The starting design was a 63-residue minibinder, two helices joined by a loop, modelled against a largely helical face of ribosome recycling factor from Candidatus Purcelliella pentastirinorum.

Target sequence: MFIYFEEIIFMLNDILNKTDNDMKKCFYKFITNISKIRTGRVSTSLLENISVEYYGNVSLLKYISNITVDNNNTLKVSVFDFSIIPIICKAILKSNLGVNPNVIGNNIKIIFPYLTKERKLFLKKILHDETEKNKIIIRNIRRIYNNKLKKLLKNKEINISNERNKKNDIQKLTNKYMKKIQDIYIEKKREI

Starting binder sequence: SKEKIEELERQVKEAQAEQDKYRKEWDKIPYDQDEKEAARLLKKIFELLKKKLALYKQLAALQ

In silico complex, binder last:
């Protein structure tokens, strides 16, 4: 079966685009997972995804309130609907954050205890393992798409020059996302 | 208890050593060969990462 030049270009570009998309998804999942790891400074992400029952419906806290940072260990939740403060406090207590909400007017003040040296060590180990996991996933994506290129070569759908050039492009993508992951790891580790 | 903490730390060390072994083996397989073995090793690596996370949680609860 003959494969025209335009079809070869399309196949090679499709593989590269799929590689980039898979690696990008891995990277954004990594960002999401590490955002759940508490730092020495509190962030609004600690409260944003708390589920609150609001008039018979389940909603995330971030959609029914304004969450701000008051200082390094204090978050403030400002509500639009004054009547839901007790429901929000109950949801925060159920979330197992180990904190007691303190109601001040239309605001809920939440003071987080400082992390102990031992707890920081465990968080750094979790961060390291999550980082290593995502690096392995990136390398496995590279392995998958390099193997697809090799199969196209074996089927004579591309030549060895095509395979070599696209393997190099996939390696460049791999290096790009490895660097992105490593940089985020270093920054997050410093913040714990 | 100290004895429980020491046992959990031993299990973490064992899991880490086993994970490093599987990672080295996985790295050695050429990308176009032994796809089933590569997948098996990767699954083992992820199982060990899960095990270490569970052990860290148990250690944190005791401390």
């Amino acid at each position: 079966m003959f494969i025209y030049f335009e079809e070869i270009i399309f196949m090679l570009n499709d593989i590269l685009n799929k590689t980039d998309n898979d690696m990008k998804k891995c990277f954004y999942k990594f960002i999401t997972n590490i955002s759940k790891i508490r730092t020495g400074r509190v962030s609004t992400s600690l409260l944003e995804n708390i589920s609150v029952e609001y008039y018979g419906n389940v909603s995330l806290l971030k959609y029914i309130s304004n969450i701000t940072v008051d200082n390094n260990n204090t978050l403030k939740v400002s509500v639009f609907d004054f009547s839901i403060i007790p429901i929000i406090c109950k949801a925060i207590l159920k979330s197992n954050l180990g904190v007691n909400p303190n109601v001040i007017g239309n605001n809920i003040k939440i003071i987080f205890p400082y992390l102990t040296k031992e707890r920081k060590l465990f968080l750094k180990k979790i961060l390291h393992d999550e980082t290593e996991k995502n690096k392995i996933i990136i390398r496995n994506i590279r392995r998958i798409y390099n193997n697809k290129l090799k199969k196209l070569l074996k089927n004579k759908e591309i030549n060895i020059s095509n395979e070599r050039n696209k393997k190099n492009d996939i390696q460049k993508l791999t290096n790009k996302y490895m660097k992105k992951i490593q940089d985020i790891y270093i920054e997050k580790k410093r913040e714990i | 208890s100290k004895e429980k903490i020491e046992e959990l730390e031993r299990q973490v060390k064992e899991a880490q050593a086993e994970q490093d072994k599987y990672r080295k083996e996985w790295d050695k397989i050429p990308y176009d060969q032994d796809e089933k073995e590569a997948a098996r090793l990767l699954k083992k690596i992820f199982e060990l990462l899960k095990k270490k996370l569970a052990l860290y949680k148990q250690l944190a609860a005791l401390q």

Every structure and binding outcome described here was computed, not measured.

The binder's second helix ran along the target from Phe122, past Ile126, Ile136 and Ile137, to Lys151. Its first helix contributed Trp26, and the backbone of its loop hydrogen-bonded to target Arg143. Each step made one mutation in the parent sequence, meaning the best design up to that point.

The first step, Trp26Tyr, changed the binder residue that lay against target Ile136, Arg139 and Asn140. Predicted affinity was far lower, and the starting design remained the parent sequence. The variant could not be placed reliably on the target, but tyrosine's smaller ring may have been unable to cover the same surface as the indole.

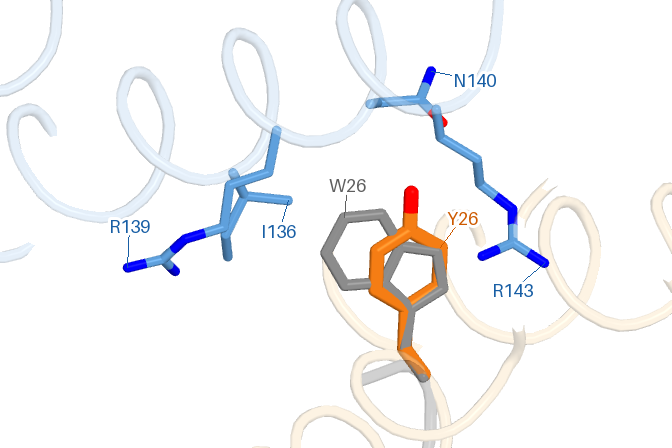
Trp26Tyr overlaid on the parent's pose, with the old side chain in gray, the new one in orange and target Ile136, Arg139, Asn140 and Arg143 in blue. The close-ups each come from a single predicted structure, whose polar contacts are dashed; some don't hold up in repeat predictions, and the text doesn't count them.

Leu42Lys replaced a leucine of the second helix that rested on target Asn140. The modelled interface deteriorated sharply, and the mutation was dropped. No dependable binding mode emerged, perhaps because a charge is costly to bury beside target Ile136 and Ile137.

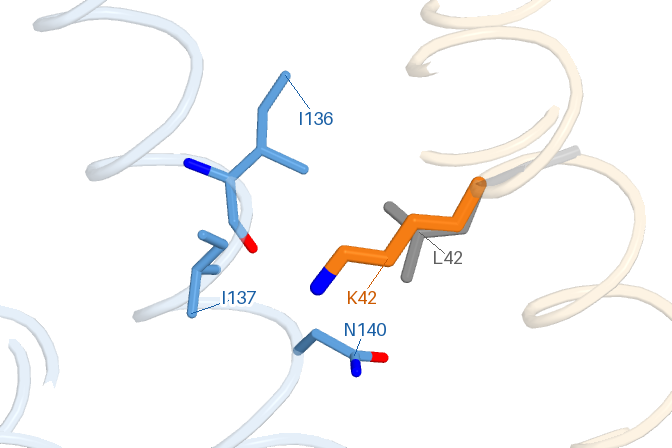
Leu42Lys overlaid on the parent's pose, near target Ile136, Ile137 and Asn140.

Two turns along that helix, Leu49Gln altered a residue in contact with target Asp129 and Lys133. This was predicted to diminish binding greatly, so leucine stayed. The variant's position was uncertain. Even charged residues offer nonpolar carbon surface, which leucine probably covered better than a polar amide could.

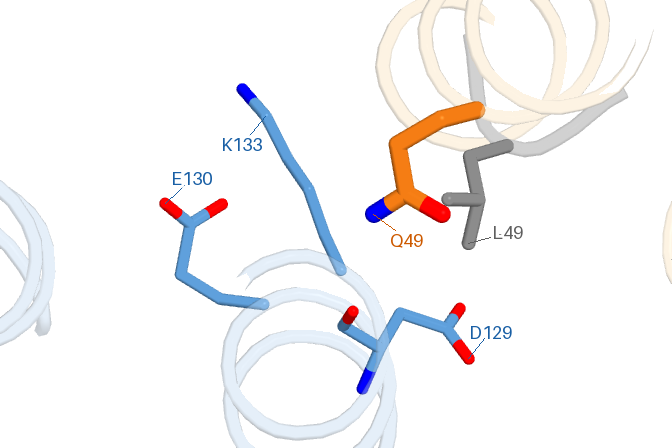
Leu49Gln beside target Asp129, Glu130 and Lys133.

Leu42Glu put a negative charge in place of the leucine touching target Asn140. Predicted affinity was lower, and the parent sequence stood. The new contacts could not be established, although losses with both charges suggested that the site preferred a nonpolar group.

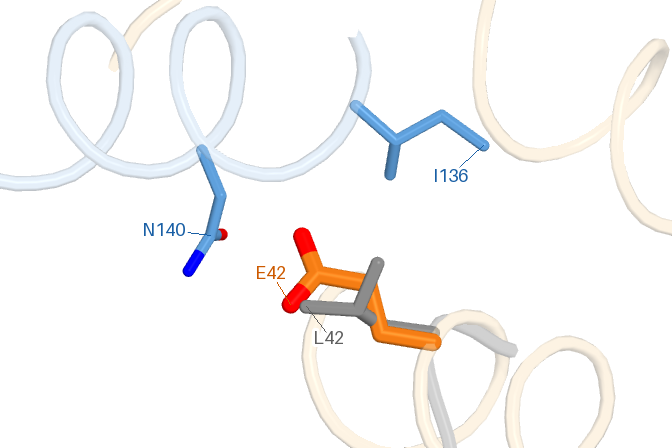
Leu42Glu overlaid on the parent's pose, with target Ile136 and Asn140.

Leu42Ile exchanged the same neighbour of target Asn140 for its isomer. The modelled interface deteriorated severely, and leucine was again retained. With no trustworthy arrangement to inspect, the cause could only be inferred: isoleucine branches next to the backbone, which suits a helix less well and redirects its bulk. Nonpolar character alone was apparently not enough.

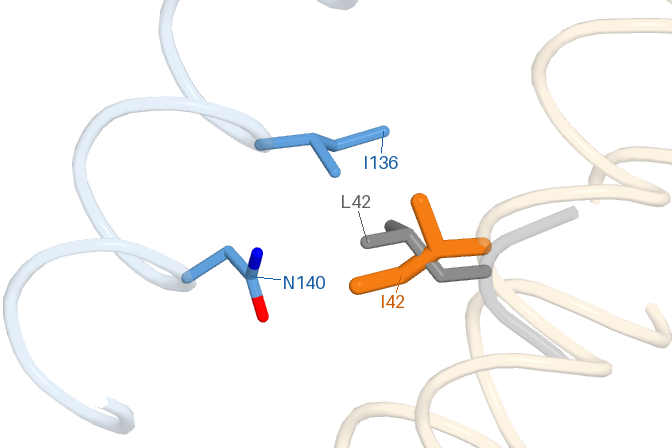
Leu42Ile next to target Ile136 and Asn140.

In the binder's first helix, Arg23Asn shortened a side chain that only grazed target Ile136. The mutation was predicted to diminish binding and was set aside. Asn23 formed a hydrogen bond to target Glu132, but the loop's contacts rearranged and binder Phe46 left target Ile136. Those shifts may have outweighed the new bond.

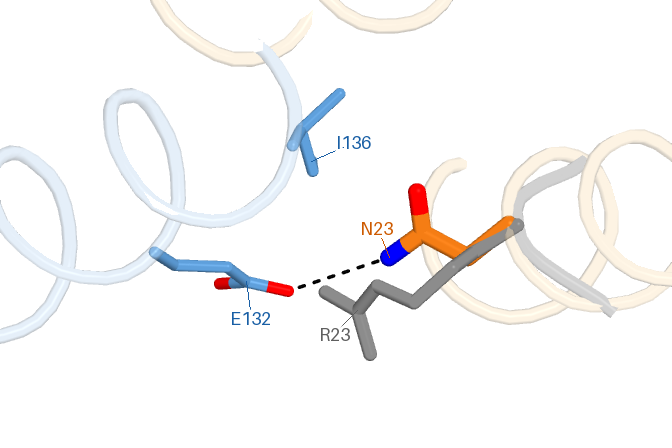
Arg23Asn with target Glu132 and Ile136.

Leu53Ile reshaped a residue of the second helix that sat against target Ile126. Predicted affinity was higher, and this variant became the parent sequence. Ile53 lay against target Asp129 and Glu130 instead, while binder Arg23 gained a salt bridge to Glu132 and contact with Ile136, though it also approached the like-charged Arg139. Some loop packing on target Arg143 was lost, as was the hydrogen bond from binder Tyr56 to Asp129. The altered branching may have let the helices settle into a better overall fit.

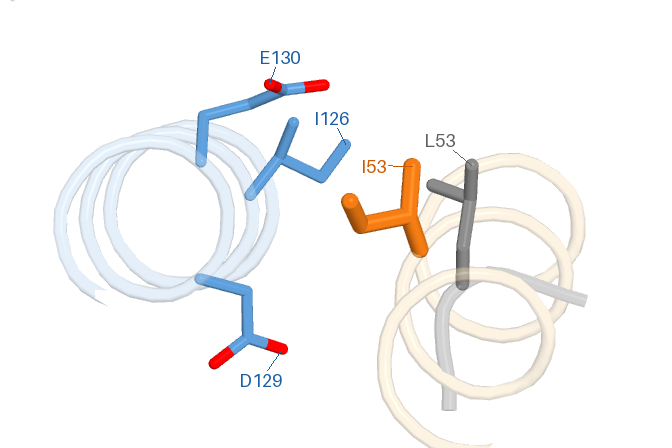
Leu53Ile among target Ile126, Asp129 and Glu130.

At the binder's C-terminus, Gln63Arg replaced a glutamine that touched target Glu118, Arg119 and Phe122. Predicted affinity fell steeply, and the mutation was discarded. The model settled on no reliable complex. Although target Glu118 offered an opposite charge, repulsion from Arg119 or the arginine's length may have mattered more.

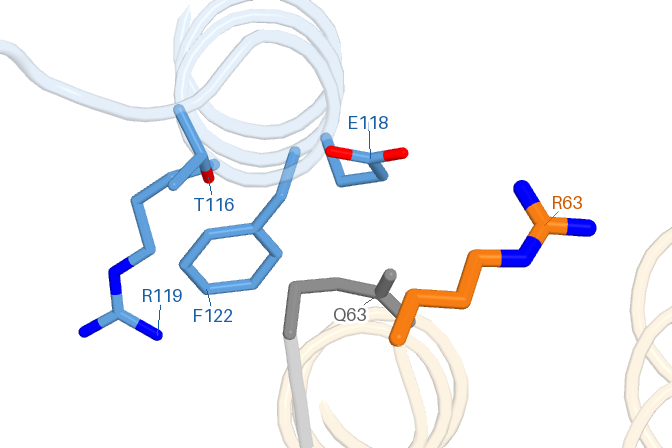
Gln63Arg near target Thr116, Glu118, Arg119 and Phe122.

Lys52Ala trimmed away the side chain that linked the second helix to target Asp129 by a salt bridge. The change was predicted to diminish binding strongly, and lysine was kept. The variant had no well-defined placement, consistent with this charge pair helping to hold the helix in register.

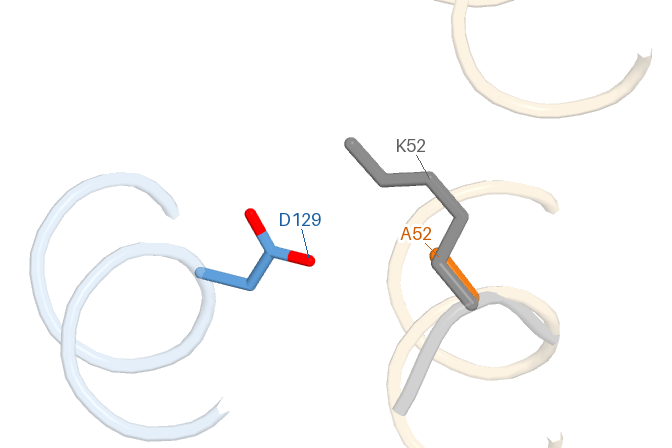
Lys52Ala opposite target Asp129.

Ile45Met changed a residue of the second helix that merely brushed target Ile136. The modelled interface deteriorated greatly, leaving the parent sequence in place. No new contacts could be assigned, and the slight original contact did not explain so large an effect. Ile45 may have supported the binder's own packing.

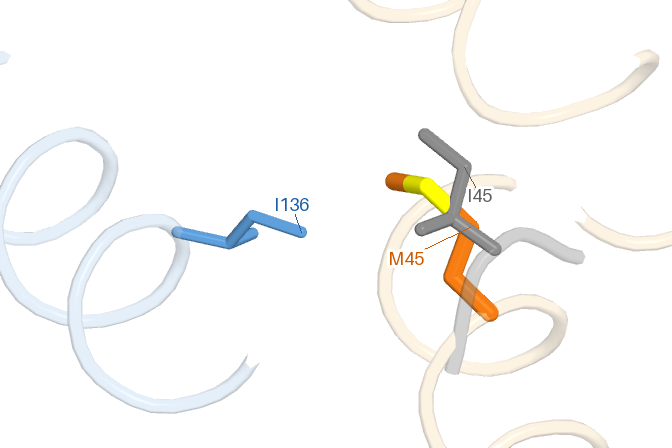
Ile45Met beside target Ile136.

Near the end of the second helix, Ala60Pro altered a residue whose backbone hydrogen-bonded to target Arg119. Predicted affinity was much lower, so alanine remained. The binder's location became uncertain. Proline lacks the amide hydrogen that a helix needs, and it probably distorted this turn.

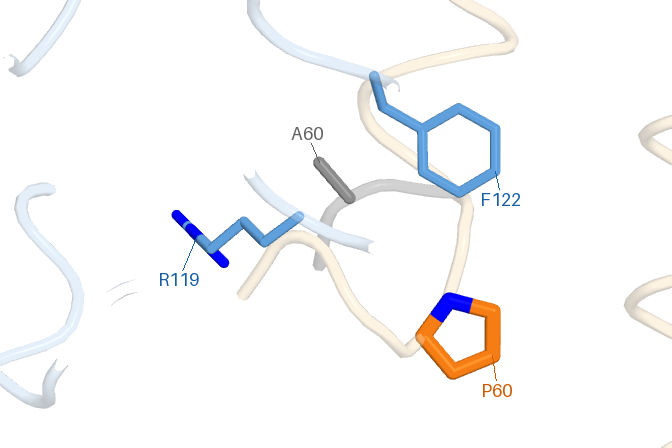
Ala60Pro overlaid on the parent's pose, by target Arg119 and Phe122.

Gln63His put a ring where the terminal glutamine met target Glu118, Arg119 and Phe122. The modelled interface improved, making Leu53Ile + Gln63His the parent sequence. His63 kept contact with Glu118 and Phe122 and formed a backbone hydrogen bond with Arg119, while binder Tyr31 regained its packing against target Arg143. A compact, mostly neutral ring plausibly suited this partly aromatic patch better than glutamine or arginine did.

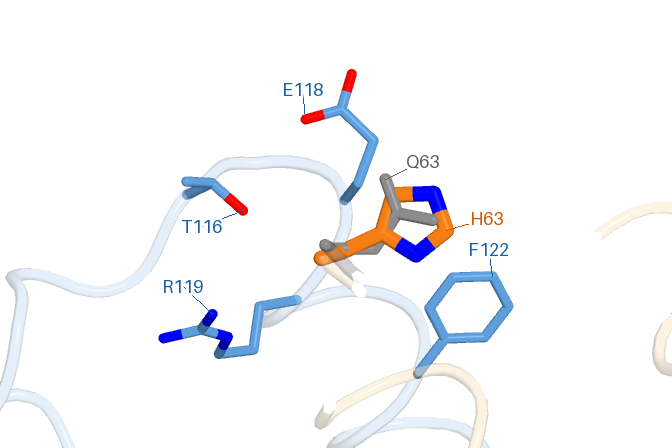
Gln63His with target Thr116, Glu118, Arg119 and Phe122.

In the binder's loop, Tyr31Asp replaced a tyrosine that lay across target Arg143, Asn146 and Asn147 and hydrogen-bonded to Lys167. Predicted affinity was essentially unchanged, and the mutation was not carried forward. Asp31 still touched Arg143, formed a salt bridge with target Arg142 and hydrogen-bonded to Asn146. Binder Asp32 engaged target Lys150 and Lys167, whereas binder Gln33 lost its backbone bond to Arg143. In these basic surroundings, charge pairing seemed to compensate for the missing ring.

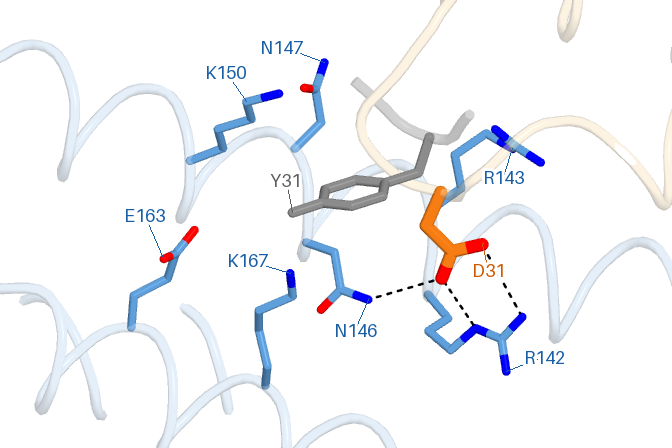
Tyr31Asp among target Arg142, Arg143, Asn146, Asn147, Lys150 and Lys167.

Trp26Tyr was then tried in the updated parent sequence, where the tryptophan touched target Ile136 and Asn140. It was again predicted to diminish binding greatly and was not kept. Tyr26 made no consistent contact with the target. Binder Leu42 and Ile45 moved against Ile136, but Arg23 left it, and binder Ile29 lost its backbone bond to target Arg143. The indole's reach therefore appeared important in both backgrounds.

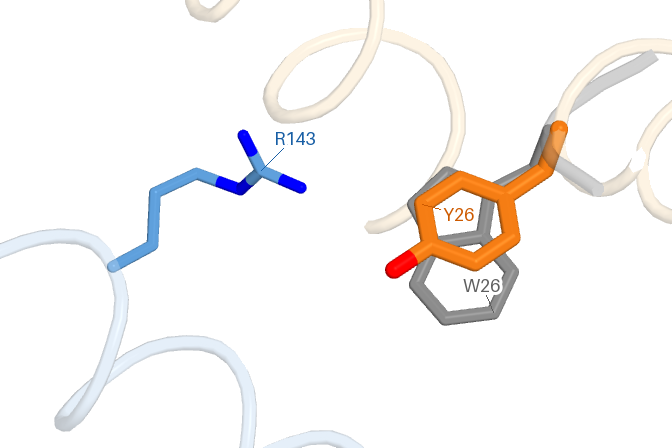
Trp26Tyr near target Arg143, with the parent overlaid on the variant's pose.

Leu42Phe substituted an aromatic side chain for the leucine resting on target Asn140. This was predicted to boost binding, and it joined the parent sequence. Phe42 kept that contact and also reached target Ile136 and Ile137. Elsewhere, binder Asp32 engaged target Lys150 and Lys167 and binder Glu35 packed against Asn147, while binder Arg23 and Tyr31 lost packing. The broad ring probably covered the nonpolar patch in a way that leucine, isoleucine and the charged residues could not.

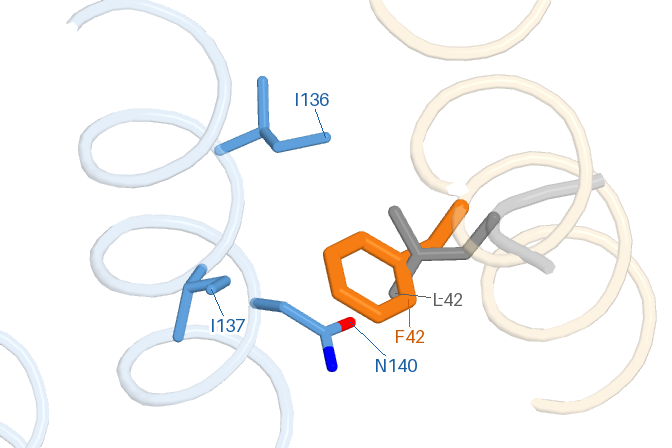
Leu42Phe beside target Ile136, Ile137 and Asn140.

Ala60Asp placed a carboxylate on the residue whose backbone bonded to target Arg119. The modelled interface deteriorated markedly, and alanine was retained. Asp60 did form a salt bridge with Arg119, in place of the backbone bond, so the contacts alone did not explain the size of the loss. Like proline, though less severely, aspartate is unfavorable in a helix, and it may also have been costly to strip of water.

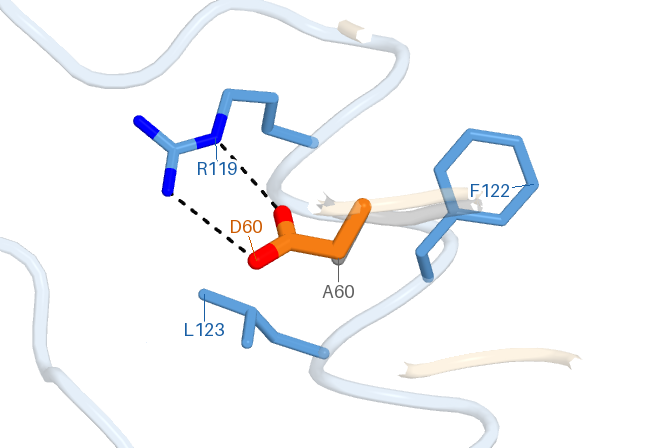
Ala60Asp near target Arg119, Phe122 and Leu123.

The best design overall was Leu42Phe + Leu53Ile + Gln63His, with a confidently modelled interface and far higher predicted affinity than the starting design.

Final binder sequence: SKEKIEELERQVKEAQAEQDKYRKEWDKIPYDQDEKEAARLFKKIFELLKKKIALYKQLAALH

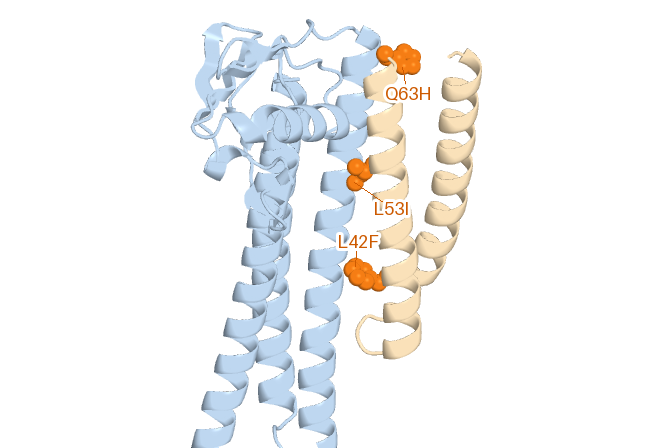
The whole final complex, with the target in pale blue, the binder in pale orange and the side chains of Phe42, Ile53 and His63 as orange spheres.

Taken together, the predictions favored a binder that covered the target's Ile136 and Ile137 region with large aromatic side chains, Trp26 and Phe42, supported by nonpolar Ile45, Phe46 and Leu49. Farther along, they favored isoleucine at binder position 53 and a compact ring at 63, with Tyr56 and Leu59 lying over target Phe122. Polar contacts flanked this strip: binder Lys52 paired with target Asp129, binder Arg23 with Glu132, and the loop backbone with Arg143. Loop position 31 accepted either tyrosine or aspartate.

The predictions disfavored a smaller ring at binder position 26, charge or branching next to the backbone at 42, methionine at 45, a polar amide at 49, loss of the basic side chains at 23 and 52, poor helix formers at 60 and arginine at 63. They favored well-fitted packing on intact helices, and a new hydrogen bond or salt bridge did not by itself ensure higher predicted affinity.